Engineer: The target is glutathione-dependent peroxiredoxin. How does a small helical binder grip a site made mostly of loops, where exposed hydrophobic side chains lie among backbone polar groups and charges?

Analyst: It has to cover the greasy parts while finding partners for the polar groups it buries. Every structure and binding outcome here is a prediction, with no experiment behind it.

Engineer: The target sequence is MTIKKNDKMPSGSFTVMVDGQPEALQSNDLFKNNTIALFAVPGAFTPGCSKKHLPGYVANINELKSKDIDKIACIAVNDIFVMDAWAKEYGVNNEIIMLADGNCDYTRKLGLENDSSAFGMGYRSKRYALIARNGIIETLLIDNPGDIELSTAESLLSSLES

The starting minibinder is RLSPMEYKDIIAEKVGSEAVARLVMLAAWFIMESGDKEKDKVLKAARKVLEKHGVSDKATKQVLKVVEGFRKDYVAQ

A model of the two together, with the target as the first chain:
């Protein structure tokens, strides 16, 4: 089952980098009592993710936060070492929480996994963005394969203005 | 409609190599995920992989038809 608007974000955990050390972050600790803008990419360092998707969120951090977003997070099916290196390469500066879902466990709970084994990439994520308010999905924007249109920071900002 | 794995398996049979098939699929995916879904550019990327790995002209033509099928299915949604 694919998650949808008004669903609760499932319980689970992510790996994050804190002061150079991998740490577990429980999903409830992220989502409870917070308004979260979460975007997902097919993989760190891949073309669209690096050229457009992540830079778009970096450029819009302040505007997103001005719209009552408490925290901005990026999830991918990559290990935390890859996620951390990617964040450093693109100047995230701890302003976007990089969530490593390296075994695809959390992404499968959302029903947003994508079998990329044909490309030698294993299971990965579809490209999407959501706003969760106290763990309840208010907005969910899923891109078609190959597109970076609906899940951009600009699209999330537009959804917040209506 | 075929899955990406089914397309990869068809290509692997035609070229006799799982590794080459995955590289062909990855090359096509790379072009499309870069925002360029044009047939000619996707097939050109796939052809470069096939030529680099010494795939015959006959097998290359067959594989490029399969890659076009993958491209069409990939961009259909």

What does it touch?

Analyst: The binder's Pro4, Met25, Leu26, Trp29 and Phe70 surround the target's Phe119. Its Glu33 and Lys37 form salt bridges with the target's Arg127 and Asp147, respectively.

Engineer: Edits always refer to the binder, and each design is compared with the incumbent, the best so far. What comes of Leu26→His, Trp29→Gln and Glu33→Asp?

Analyst: The model rates this far less likely to bind and cannot place it reliably. Leu26 and Trp29 cover the target's Phe119, with Trp29 also reaching Thr46 and Met121. Polar replacements probably suit that patch poorly, though the simultaneous shortening of Glu33 prevents assigning blame.

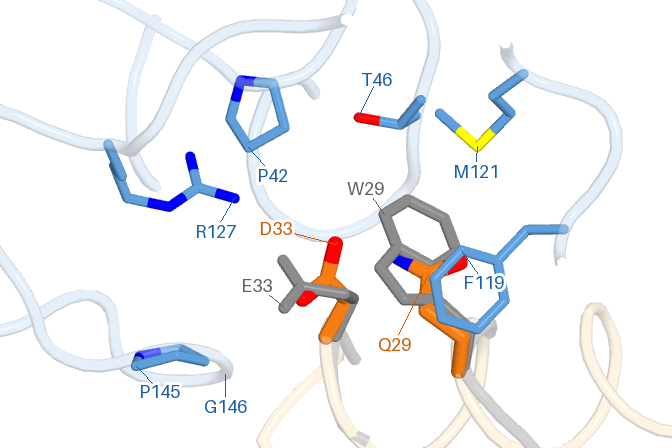
Glu33→Asp and Trp29→Gln near the target's Phe119, Met121 and Arg127, with old side chains gray, new ones orange and target residues blue. Only one of the repeated predictions is pictured each time, with dashes for its possible hydrogen bonds; the description keeps to bonds found in a majority of the models.

Engineer: And Pro4→Lys, Lys8→Arg, Arg22→Asn and Met32→Gln?

Analyst: Predicted binding becomes much less likely, with no dependable pose. Pro4 rests against the target's Phe119 and Lys8 against Ala118, while the other two only graze the target. Exchanging a compact ring for a flexible, charged chain may disturb that edge.

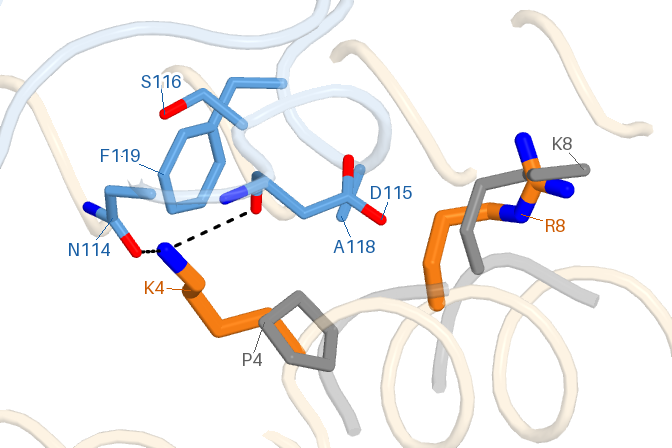
Pro4→Lys and Lys8→Arg beside the target's Ala118 and Phe119.

Engineer: What about Arg22→Phe, Met32→Lys, Phe70→Tyr and Gln77→Lys?

Analyst: By the model, this is far less likely to bind, and its placement is uncertain. Of these positions only Phe70 makes firm contact, with the target's Phe119. Added bulk or a hydroxyl near that ring could interfere, but the contacts single out no cause.

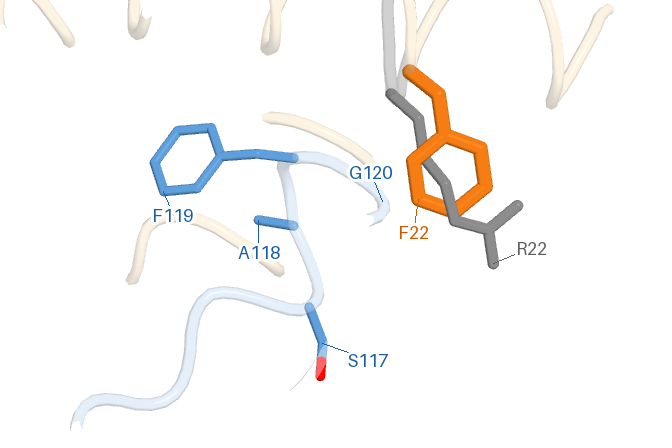
Arg22→Phe by the target's loop from Ser117 to Gly120.

Engineer: How do Glu33→Lys, Lys37→Glu and Gln77→His fare?

Analyst: They make binding far less likely in the model, which finds no settled arrangement. Both salt-bridging residues reverse charge, so Lys33 would face the target's Arg127 and Glu37 its Asp147. Repulsion is a plausible explanation.

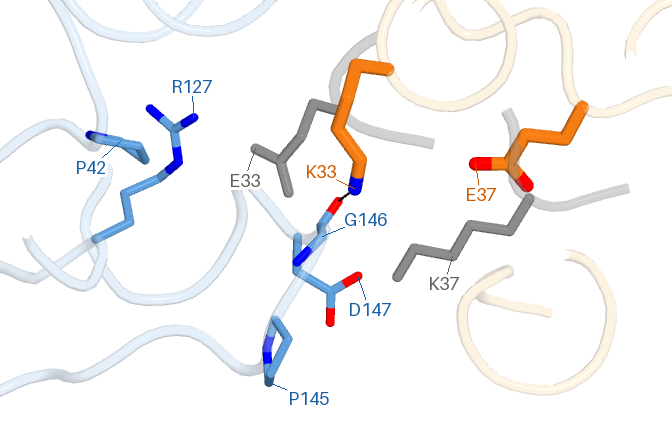
Glu33→Lys and Lys37→Glu with the target's Arg127 and Asp147.

Engineer: Take Met25→Asp, Lys37→Ser and Tyr74→Leu.

Analyst: The predicted chance of binding falls steeply, and no reliable pose emerges. Asp25 would put a charge where methionine covers the target's Ala118 and Phe119, which is probably costly. The design also gives up the lysine paired with Asp147 and the ring lying against Pro145.

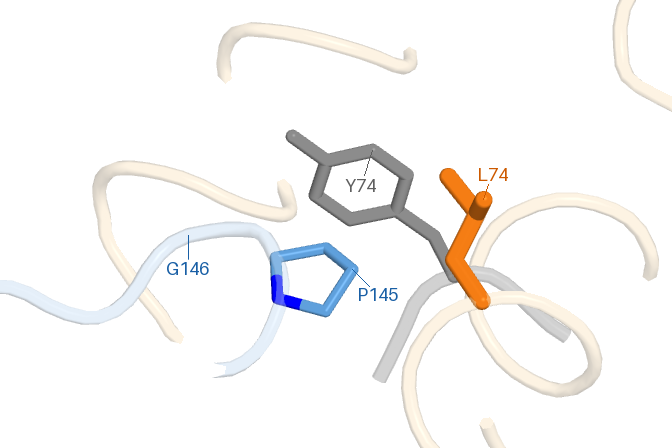
Tyr74→Leu near the target's Pro145 and Gly146, with the variant laid onto the earlier pose.

Engineer: What happens with Arg22→Lys, Ser34→Asn and Phe70→Tyr?

Analyst: This is less likely to bind, by the model, though it still docks. Asn34 gains contact with the target's Pro47 and a hydrogen bond to Lys51, Tyr70 keeps Phe119, and Lys22 remains peripheral. However, the binder's Met25 loses Ala118, and its Glu33 and Lys37 lose Gly146. Those losses may outweigh the local gains.

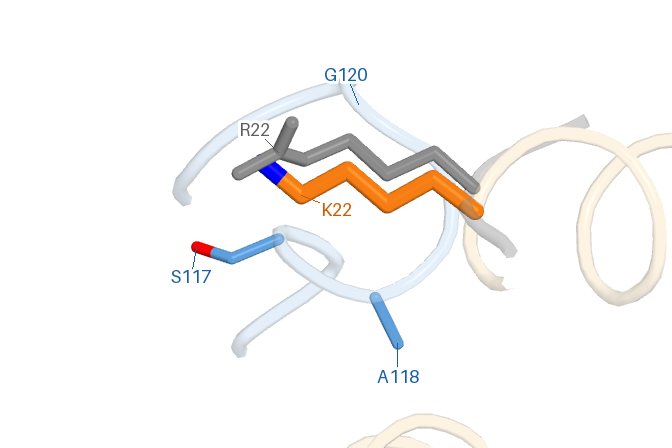
Arg22→Lys near the target's Ser117, Ala118 and Gly120.

Engineer: And Trp29→Ile, Glu33→Trp, Lys37→Asn and Tyr74→Met?

Analyst: Binding looks far less likely to the model, which offers no trustworthy pose. Isoleucine probably cannot span the target's Thr46, Phe119 and Met121 as tryptophan does. Meanwhile, a bulky ring replaces the acid facing Arg127, and the partners of Asp147 and Pro145 change too.

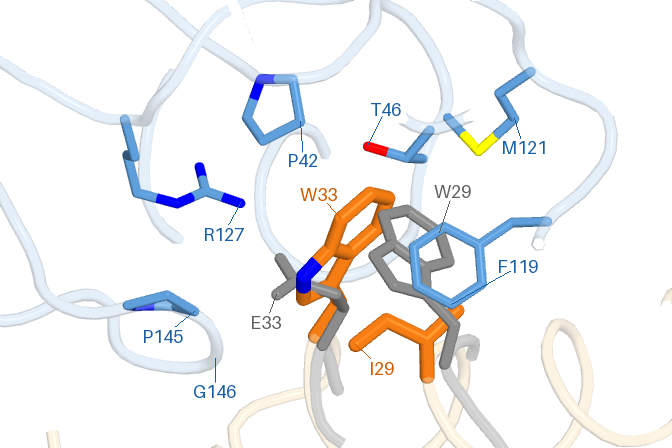
Glu33→Trp and Trp29→Ile among the target's Thr46, Phe119, Met121 and Arg127.

Engineer: What do Arg22→Ile, Glu33→Asp and Ala76→Arg give?

Analyst: A design more likely to bind, by the model, and it becomes the incumbent. Ile22 settles against the target's Phe119, which arginine only brushed. Asp33 keeps the Arg127 salt bridge and the backbone link to Gly48, gives up Gly146, and gains Pro47 contact and another hydrogen bond to the Gly48 backbone. Arg76 makes no lasting contact. Either interface edit could be responsible.

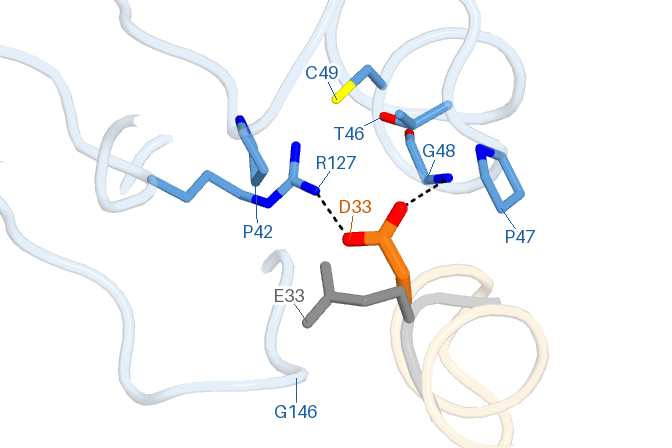
Glu33→Asp beside the target's Pro47, Gly48 and Arg127.

Engineer: From there, what about Asp33→Val, Phe70→His and Val75→Ala?

Analyst: The model judges binding much less likely and leaves the pose unresolved. Valine's side chain can neither hydrogen-bond to the target's Gly48 nor pair with Arg127, and histidine brings polarity to Phe119. Val75 has no steady contact to lose.

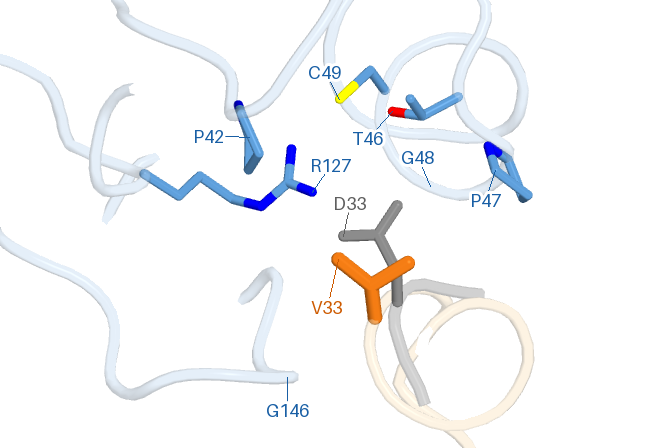
Asp33→Val near the target's Pro47, Gly48 and Arg127.

Engineer: How about Met5→Gln, Lys58→Asp and Lys65→Glu?

Analyst: These make the design more likely to bind in the model, and all three carry forward. Met5 simply leans on the target's Ser117 and Ala118. Gln5 keeps Ala118 while hydrogen-bonding to Ser117 and to both backbone and side chain of Asp115, so an amide seems suited to this polar rim. The new acids make no steady target contact, though their charge could contribute.

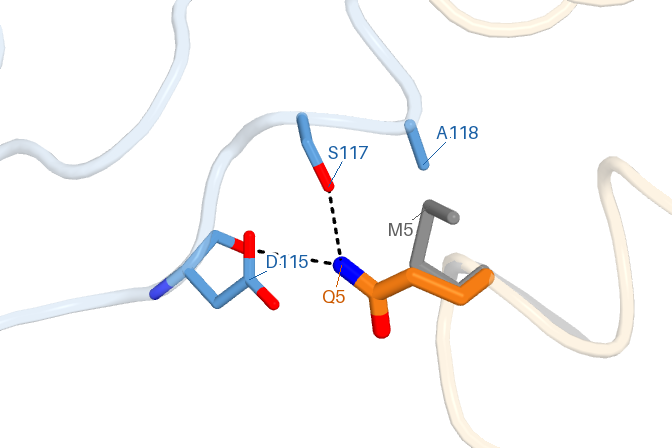
Met5→Gln with the target's Asp115, Ser117 and Ala118.

Engineer: And Met25→Leu, Trp29→Tyr and Gln77→Ala?

Analyst: The result is less likely to bind than the incumbent, by the model. Leu25 keeps the target's Phe119 but loses Ala118, which the binder's Ile22 picks up. Tyr29 holds Phe119 and Met121 but misses Thr46 and Pro47, and Ala77 drops the Pro145 contact that Gln77 has by now. Even conservative swaps appear to cost reach.

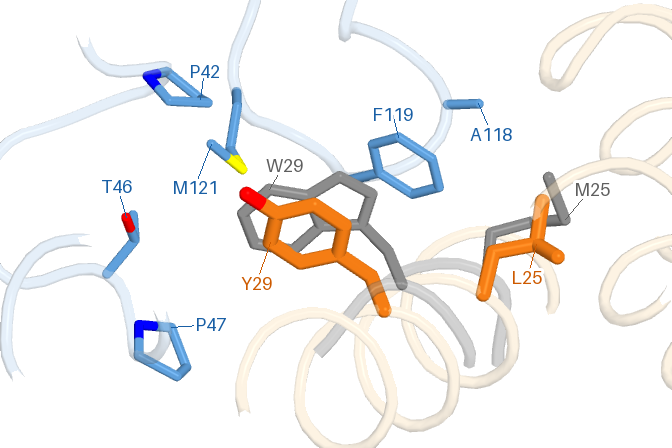
Trp29→Tyr and Met25→Leu around the target's Thr46, Pro47, Ala118, Phe119 and Met121.

Engineer: What follows from Lys8→Asp, Phe70→Leu and Gln77→Met?

Analyst: A sharp drop in the predicted likelihood of binding, with no convincing pose. Aspartate lacks the long chain that Lys8 lays against the target's Ala118, and leucine may fill less space beside Phe119. The effect of Met77 near Pro145 is unclear.

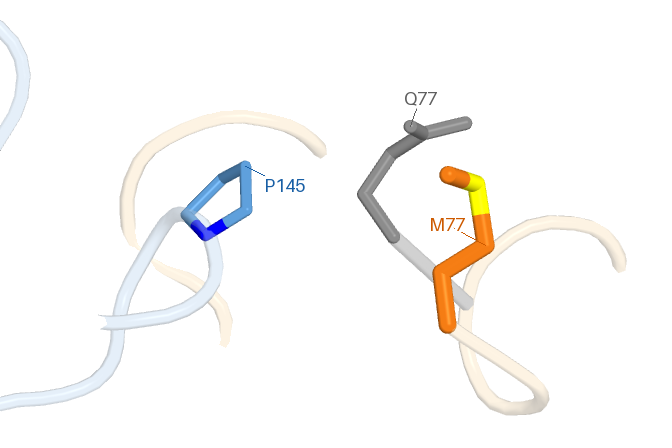
Gln77→Met by the target's Pro145, with the variant laid onto the earlier pose.

Engineer: Consider Ile22→Thr, Asp33→Ala and Phe70→Val.

Analyst: It is far less likely to bind, by the model, although a pose survives. Thr22 only skims the target's Phe119, and Val70 loses it. Ala33 retains a backbone link to Gly48 but has no acid for Gly48 or Arg127. The binder's Gln5 also loses Asp115 and Ala118, suggesting that trimming side chains loosens the wider interface.

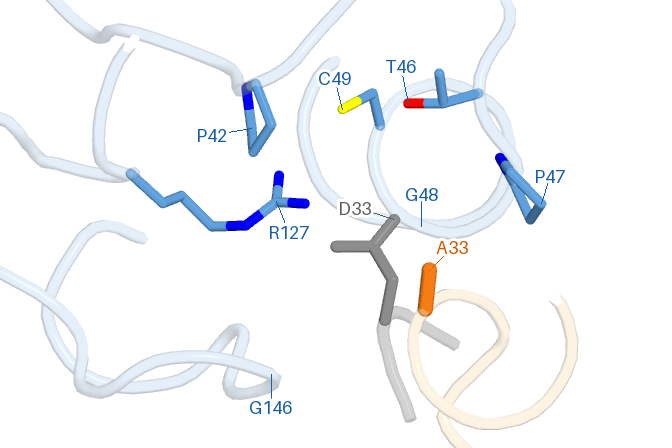
Asp33→Ala near the target's Gly48 and Arg127.

Engineer: What about Glu18→Pro, Leu23→Gln, Lys37→Gly and Lys61→Glu?

Analyst: The model finds this more likely to bind, making it the incumbent. None of the new residues steadily touches the target, and Gly37 forfeits the Asp147 salt bridge. Elsewhere, the binder's Gln5, Ile22 and Asp33 gain packing with Asp115, Ala118 and Pro47, respectively, and its Arg76 now reaches Gly146 and Ile148. Yet Asp33 loses Arg127, Tyr74 loses Gly146 and Gln77 loses Pro145. The binder may seat differently, but the contacts do not clearly explain the gain.

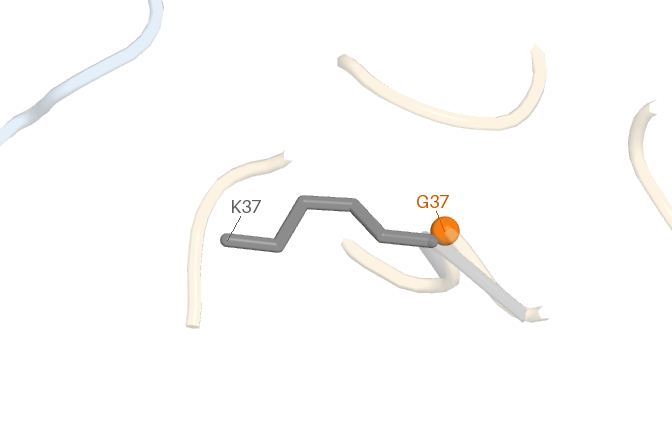
Lys37→Gly, with the old binder laid onto the new pose and no target residue close enough to draw.

Engineer: And Lys8→Phe, Asp33→Asn and Arg76→Ala?

Analyst: Binding becomes far less likely in the prediction, and the pose is uncertain. Alanine cannot replace Arg76's hydrogen bond to the target's Gly146 backbone or its contact with Ile148. Asparagine may be a poorer acceptor for the Gly48 backbone, and Phe8 may crowd Ala118.

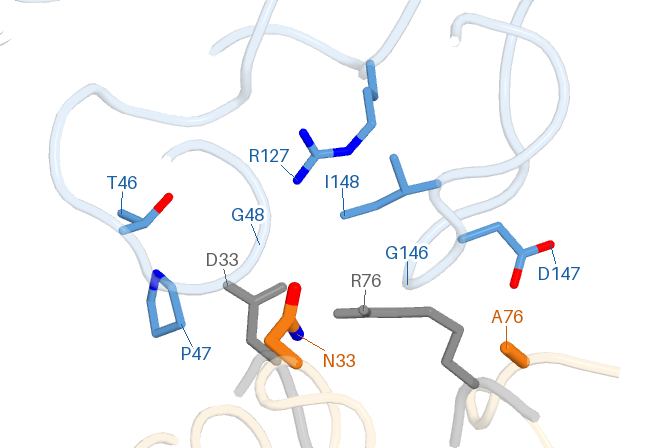
Asp33→Asn and Arg76→Ala near the target's Gly48, Gly146 and Ile148.

Engineer: How do Ile22→Phe, Leu26→Gln and Asp33→Glu do?

Analyst: By the model, they leave the design far less likely to bind, with no stable placement. Phe22 may be too bulky for the target's Ala118 and Phe119, and Gln26 puts an amide against that ring. Glu33 might overshoot Gly48, but the starting design accommodates it, so the other edits are stronger suspects.

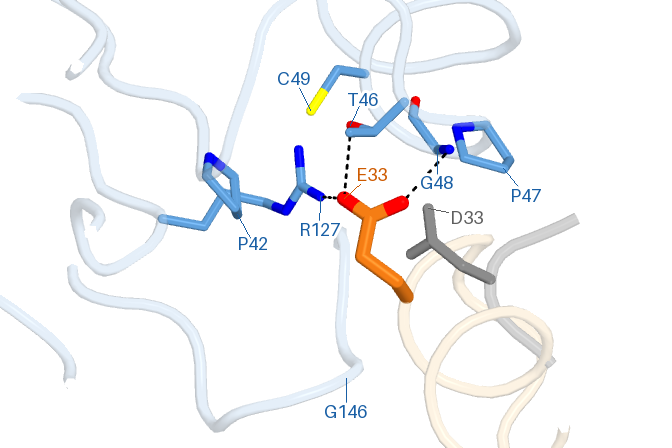
Asp33→Glu beside the target's Pro47, Gly48 and Arg127.

Engineer: Which design is best overall?

Analyst: The incumbent carrying Gln5, Pro18, Ile22, Gln23, Asp33, Gly37, Asp58, Glu61, Glu65 and Arg76. The model is confident in its interface and rates it far more likely to bind than the start.

Its sequence is RLSPQEYKDIIAEKVGSPAVAIQVMLAAWFIMDSGDGEKDKVLKAARKVLEKHGVSDDATEQVLEVVEGFRKDYVRQ

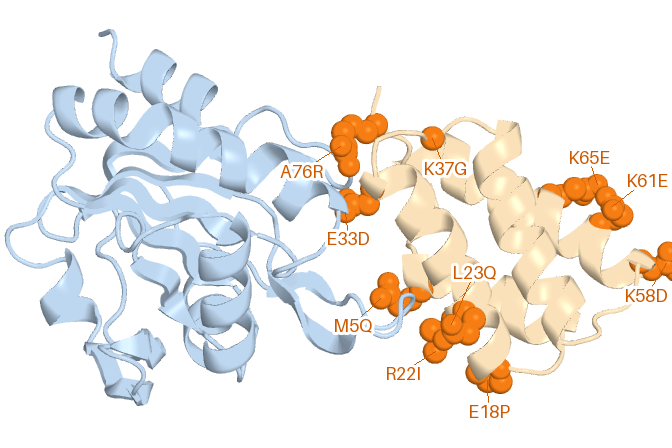
The final complex, with the target pale blue, the binder pale orange and side chains that differ from the start as orange spheres.

Engineer: So what does this target want?

Analyst: The predictions favor a hydrophobic enclosure for the target's Phe119, built from the binder's Pro4, Ile22, Met25, Leu26, Trp29 and Phe70. Tryptophan's breadth also covers Thr46, Pro47 and Met121. Beside it, they favor a short acid at binder position 33 for the target's Gly48 backbone and an amide at position 5 for Asp115. At the edges, the binder's Lys8 meets Ala118, Phe30 meets Pro47, Tyr74 meets Pro145, and Arg76 reaches Gly146 and Ile148.

They disfavor polar or smaller residues around Phe119 and the loss of the acid at position 33, while the best design manages without either original salt bridge. Since every edit comes with others, these preferences remain inferences.